# Tuning a minibinder against a Massilia nucleoside phosphorylase

A phenylalanine sits at the heart of this site, flanked by a threonine and a glycine whose backbones pair with the binder's third strand. The target is pyrimidine/purine nucleoside phosphorylase from Massilia, and the binder has 85 residues. All complexes here are modelled, so both structures and outcomes are predictions rather than measurements.

Target: MGNSQFDHVSVTKKANIYFDGKCISHNLVFPDQTRKTLGVIMPGTLTFGTDTPEVMEIVQGKCRARIGPDGEWKTYEGGQQFRVPGQSSFEIEVSEPVHYVCHFSNQ

Starting binder: GRIRIRVERDDFFLVIEIEFGRPVPEVKFFRIFRVLSAIFSENGIPHRIMIDKENNKMYVLSPSLRRKELTIEIPPEEVLRELLD

Predicted starting complex, target first:
């Protein structure tokens, strides 16, 4: 199941740089106009707010994450994903670089 | 403690960095998060708010939207400090 790459996408050349360089990603636009971000999270514990619902796909690496400040921590590794409601947040704890794709819902 | 607000903008992004001069309890980070998110959401402005608890910082990242950017008010330092109390 070789989904190690995306084909036929537009990539914005300037990266999103968050948390003083601890997280870097690129915006992708697909032929059907859907958007995703493709990125790397360096070691740290970071919190991301959500506006619309998202799916965080872990491509490679291992992390712990919780949904909202009262959520339970769960472990995720390459090939796994987790859903985050809109108007919410997730916290992700990373000890070695994690490669991810963030999928945005059309609301 | 002092709160430092830095606003940076280029053709791609508006970035607001808020640095707190003292440790901030998690519940208060999320109180501020909700206030900031409401401001952007009520104005229809796409945004992502991020919290770095270890460095006592918050970030607001938004696409550079010329007209909408002109109408956003960042809460002054005094208001943010009151939310910490």
């Amino acid at each position: 199941m070789g989904n190690s790459q995306f084909d036929h996408v537009s990539v914005t050349k300037k990266a999103n740089i968050y948390f003083d360089g601890k997280c870097i990603s690129h915006n992708l636009v697909f032929p059907d106009q859907t958007r995703k971000t493709l990125g790397v999270i360096m070691p740290g514990t970071l919190t991301f707010g959500t506006d619309t619902p998202e799916v965080m796909e872990i491509v490679q690496g291992k992390c712990r994450a919780r949904i909202g400040p009262d959520g339970e921590w769960k472990t995720y590794e390459g090939g796994q994903q987790f859903r985050v409601p809109g108007q919410s947040s997730f916290e992700i704890e990373v000890s070695e670089p994690v490669h991810y794709v963030c999928h945005f819902s059309n609301q | 403690g002092r709160i430092r607000i830095r606003v940076e903008r280029d053709d791609f992004f508006l970035v607001i960095e808020i640095e707190f001069g003292r440790p901030v309890p998690e519940v208060k980070f999320f109180r501020i998060f909700r206030v900031l998110s409401a401001i952007f959401s009520e104005n229809g402005i796409p945004h992502r708010i991020m919290i770095d608890k270890e460095n006592n910082k918050m970030y607001v990242l938004s696409p550079s939207l010329r007209r909408k950017e002109l109408t956003i008010e960042i809460p002054p330092e005094e208001v943010l400090r009151e939310l910490l109390d």

Each design mutates the baseline, meaning the best binder so far. Residues are the binder's unless marked as the target's.

## 1. S41L and R48S

The predicted verdict on S41L/R48S is an impaired binder. Arg48, on strand 3, lies against target Phe48, hydrogen-bonds to the backbone of target Gly49 and forms a salt bridge with target Glu54. Serine manages only a hydrogen bond to that glutamate. Leu41 gains contact with target Asp51 and the binder shifts, but the lost reach and charge plausibly matter more.

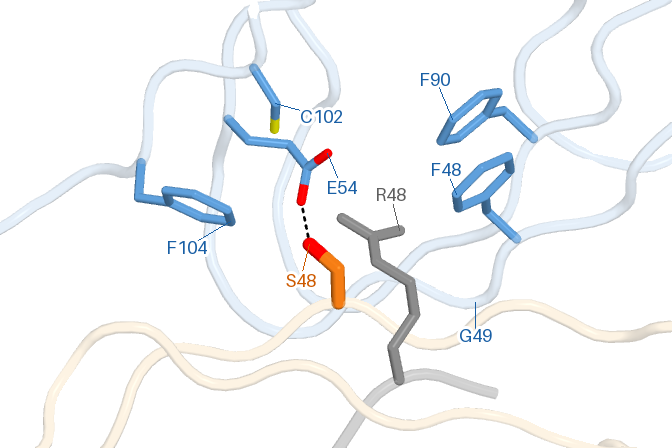
R48S, with the old side chain gray, the new one orange, and target residues including Phe48, Gly49 and Glu54 blue. In every panel, a dashed line is a polar contact in that particular model; some don't hold up in repeat predictions, and the text doesn't count them.

## 2. D10N, F33I and L61Y

The D10N/F33I/L61Y variant is predicted to bind less strongly. In the baseline, Asp10 pairs with target Lys14, Phe33 covers target Gly49, and Leu61 meets target Tyr18. The variant cannot be placed reliably, so its contacts offer no explanation.

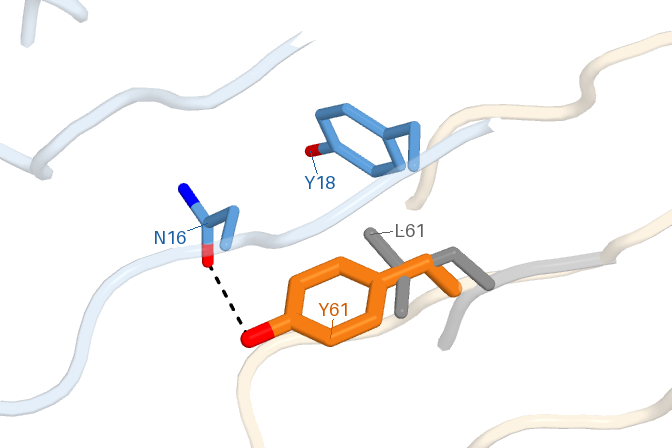
L61Y beside target Asn16 and Tyr18.

## 3. F30Y and S41R

Versus the baseline, F30Y/S41R is expected to be the stronger binder. Both mutations are on the first helix. Tyr30 keeps the ring's contacts with target Thr47 and Pro69 while adding a hydrogen bond to that threonine. Arg41 rests against target Gln87, which serine only grazed. Either could supply the gain, and both carry forward.

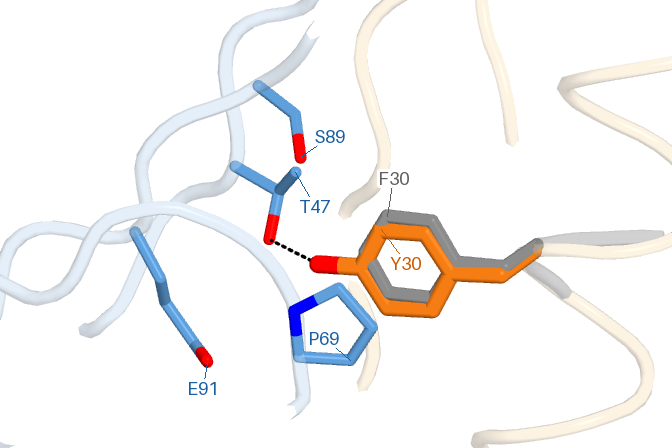
F30Y with target Thr47, Pro69, Ser89 and Glu91.

## 4. P46A, I49K and L61W

For P46A/I49K/L61W, the computed verdict is a severely impaired binder. Ala46 loses proline's faint contact with target Asp51, Lys49 preserves the backbone bond to target Gly49, and Trp61 touches target Asn16 as well as Tyr18. These contacts hardly explain so large a drop, though a charge on the pairing strand or extra bulk on strand 4 may fit poorly.

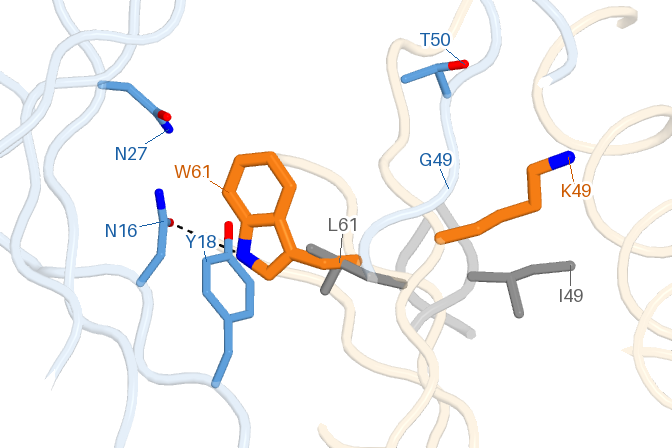
I49K and L61W with target Asn16, Tyr18 and Gly49.

## 5. D10E and I49Y

The D10E/I49Y variant is predicted to bind far less strongly. Glu10 retains the salt bridge to target Lys14. Tyr49 keeps the backbone bond to target Gly49 and now also presses against that residue. The binder shifts, separating Phe13 from target Asn16 and Glu26 from target Arg66. Perhaps the ring is too bulky beside the paired strands.

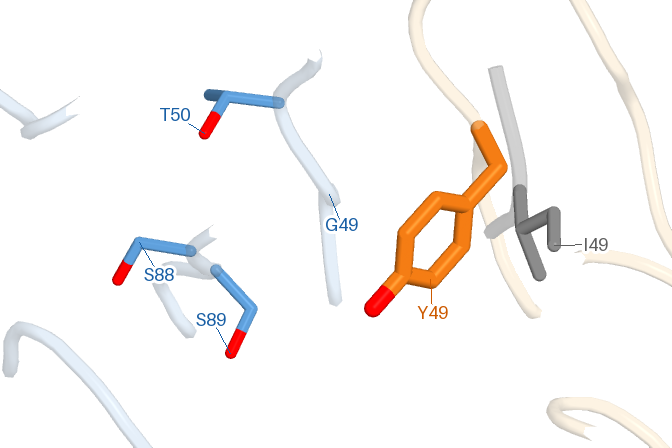
I49Y near target Gly49, Thr50, Ser88 and Ser89.

## 6. Y30W and M50V

Against the baseline, Y30W/M50V is modelled as the weaker binder. Trp30 leaves target Thr47 and Pro69 for target Gln87, Ser88 and Ser89, giving up tyrosine's hydrogen bond. Val50 still meets the target's aromatic cluster of Tyr18, Phe19 and Phe48, although a short, branched side chain may fill it less well than methionine.

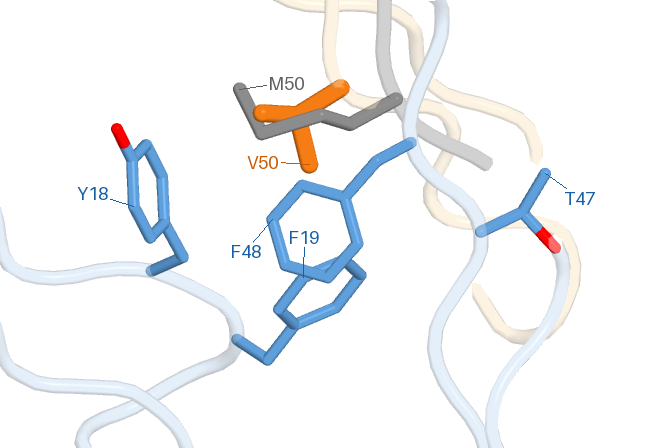
M50V with target Tyr18, Phe19 and Phe48.

## 7. Y30P and E54R

The prediction for Y30P/E54R is impaired binding. Pro30 loses tyrosine's contacts, and proline tends to disrupt helices. In the loop after strand 3, Glu54 has a salt bridge with target Lys22, which Arg54 replaces with two neighbouring positive charges. Either mutation could hurt.

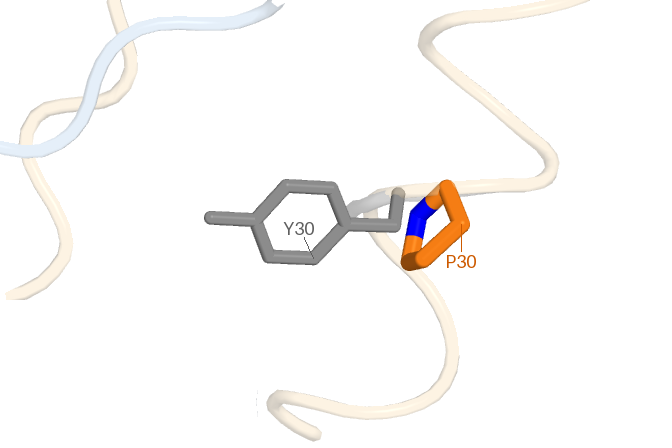
Y30P, with the old binder laid onto the new pose.

## 8. E26M and M50K

The E26M/M50K variant is expected to bind much less strongly. Glu26, on the first helix, pairs with target Arg66 in the baseline, though it also lies near target Glu91. No dependable complex emerges for the variant. Burying Lys50's charge among the target's aromatic rings is a plausible cost, but it cannot be separated from removing Glu26's salt bridge.

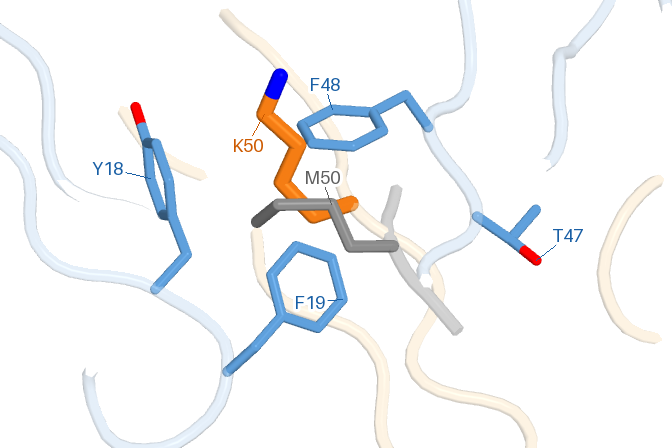
M50K with target Tyr18, Phe19 and Phe48.

## 9. K53F and P63Y

Compared with the baseline, K53F/P63Y is predicted to be the stronger binder. Lys53 has mixed surroundings, attracted to target Glu91 but close to target Arg66, whereas neutral Phe53 settles against target Thr47. Pro63 makes no lasting contact, but Tyr63 reaches target Arg35 and Phe104 and hydrogen-bonds to target Thr52. These loop aromatics likely broaden the interface.

The binder also shifts: Glu8 takes over target Lys14 from Asp10, which now bonds to target Thr12. Both mutations join the baseline.

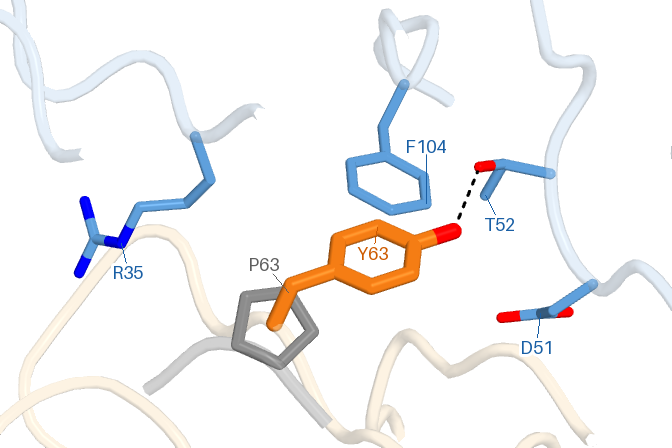
P63Y with target Arg35, Thr52 and Phe104, the old binder laid onto the new pose.

## 10. E8R and D52L

For E8R/D52L, the modelled verdict is a greatly impaired binder. E8R reverses the charge that pairs with target Lys14, while D52L replaces a strand 3 aspartate lying against target Phe19. Repulsion from the lysine is a reasonable guess, but there is no trustworthy structure to check it against.

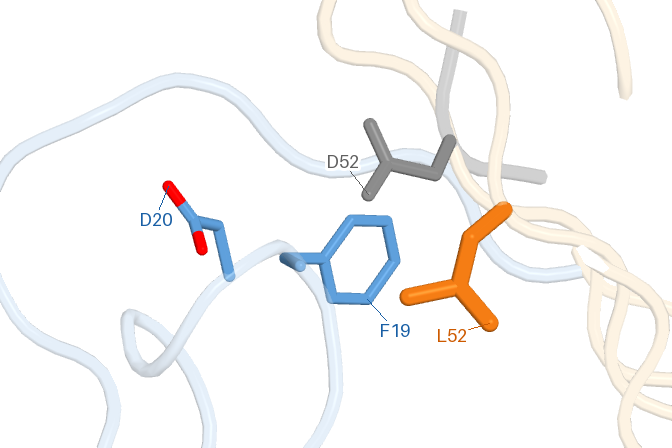
D52L near target Phe19 and Asp20, the variant laid onto the earlier design's pose.

## 11. V15N and L61A

The V15N/L61A variant is computed to bind less strongly. Val15, on strand 2, only brushes target Tyr18, and Asn15 hydrogen-bonds to it. Ala61, however, loses leucine's light contacts with target Asn27, Thr37 and Phe104. Phe12 and Phe13 also leave target Val29 and Asn27, respectively. The new polar bond apparently cannot repay the lost packing.

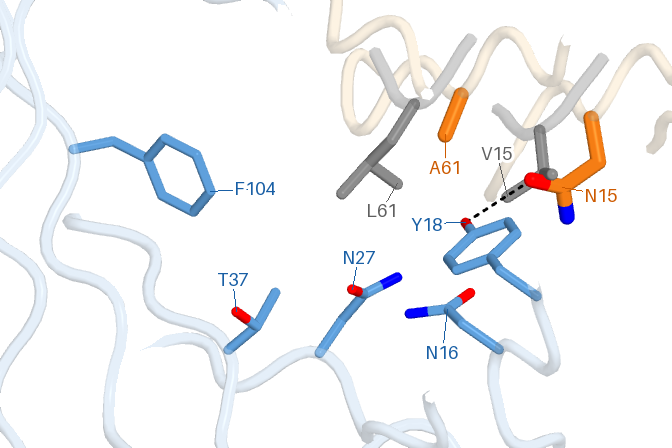
V15N and L61A with target Tyr18, Asn27, Thr37 and Phe104.

## 12. R48V, M50S and L61G

Versus the baseline, R48V/M50S/L61G is predicted to be by far the weaker binder. Val48 touches target Tyr18 but gives up arginine's contacts with target Phe48, Cys102 and Glu54. Ser50 remains against the aromatic cluster, Gly61 makes no consistent contact, and the binder moves. Shrinking these side chains together probably hollows out the interface.

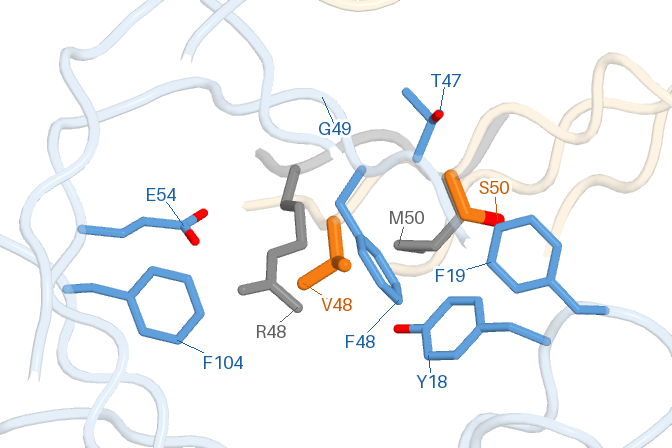
R48V and M50S with target Tyr18, Phe19, Phe48 and Glu54.

## 13. D10E, P46K and I51L

The predicted verdict on D10E/P46K/I51L is an improved binder. Glu10 reaches target Lys14 for a salt bridge, while Asp11 inherits the hydrogen bond to target Thr12. Where proline only grazed target Asp51, Lys46 lies along target Thr52 and Asn106 and bonds to the latter's backbone. Leu51 preserves the pairing with target Thr47 and adds contact with target Phe48.

All three carry forward, with no way to divide the credit. D10E also appears in design 5, a reminder that a losing combination need not condemn each mutation in it.

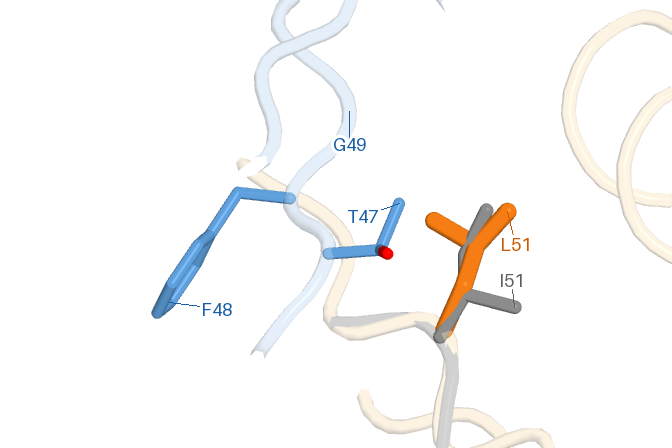
I51L beside target Thr47, Phe48 and Gly49.

## 14. Y30E and H47S

The Y30E/H47S variant is expected to bind far less strongly. His47, at the start of strand 3, holds target Asp51 through packing and both backbone and side-chain hydrogen bonds. Ser47 scarcely reaches it. Tyr30 only skims the target in this baseline, and Glu30 makes no stable contact. That points toward the lost histidine, although neither mutation is tested alone.

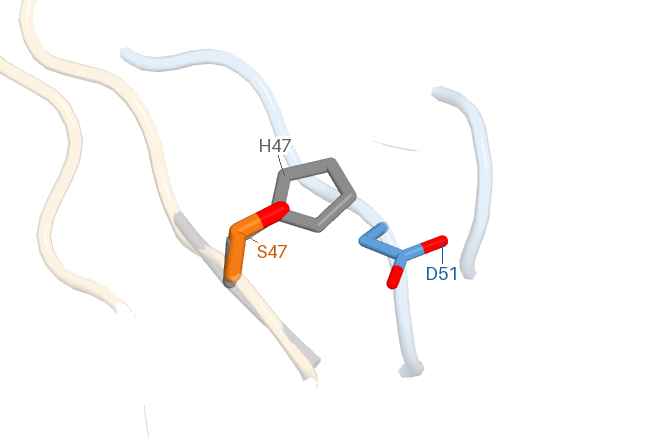
H47S beside target Asp51.

## 15. V15L, F33M and M50Y

Against the baseline, V15L/F33M/M50Y is modelled as an equally good binder. Leu15 sits more firmly on target Tyr18 than valine does, while Met33 loses most of phenylalanine's contact with target Gly49 and Ser88. Tyr50 meets the same aromatic cluster as methionine. Gains and losses may cancel, and the baseline stays.

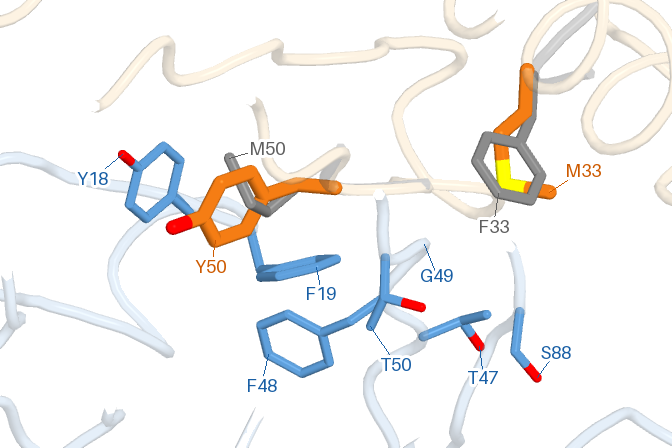
M50Y and F33M with target Tyr18, Phe19, Phe48, Gly49 and Ser88.

## 16. F40Y and M50Y

For F40Y/M50Y, the computed verdict is an equivalent binder. Neither ring at helix position 40 stays in touch with the target. Tyr50 again keeps methionine's partners, suggesting that the cluster accepts a large aromatic without clear benefit. Neither mutation is kept.

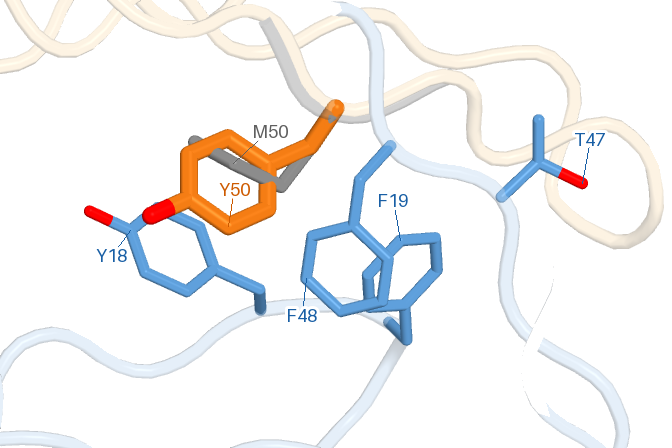
M50Y with target Tyr18, Phe19 and Phe48.

## What this target wants

The best binder is design 13, which combines D10E, F30Y, S41R, P46K, I51L, K53F and P63Y. Its interface is confidently modelled, and it is predicted to bind far better than the start.

Final binder: GRIRIRVEREDFFLVIEIEFGRPVPEVKFYRIFRVLSAIFRENGIKHRIMLDFENNKMYVLSYSLRRKELTIEIPPEEVLRELLD

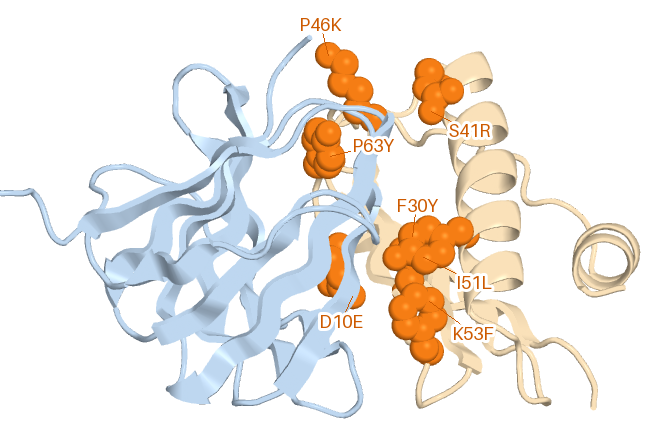
The final complex, with the target pale blue, the binder pale orange, and side chains that differ from the start as orange spheres.

The predictions favor an interface built on strand 3, where His47, Ile49 and Leu51 pair with the backbones of target Asp51, Gly49 and Thr47. Between them, position 48 suits a long, positive arginine that reaches target Glu54, and position 50 suits methionine or tyrosine against the aromatic cluster.

Around that core, the favored design has acids at 8, 10 and 54 facing target lysines, aromatics at 53 and 63, long basic side chains at 41 and 46, tyrosine at 30 and leucine at 61.

Because the mutations come in groups, the warnings are inferences. The predictions argue against shrinking 47, 48 or 50, putting lysine at 49 or 50 or tyrosine at 49, reversing the charges at 8 or 54, and making 61 much larger or smaller.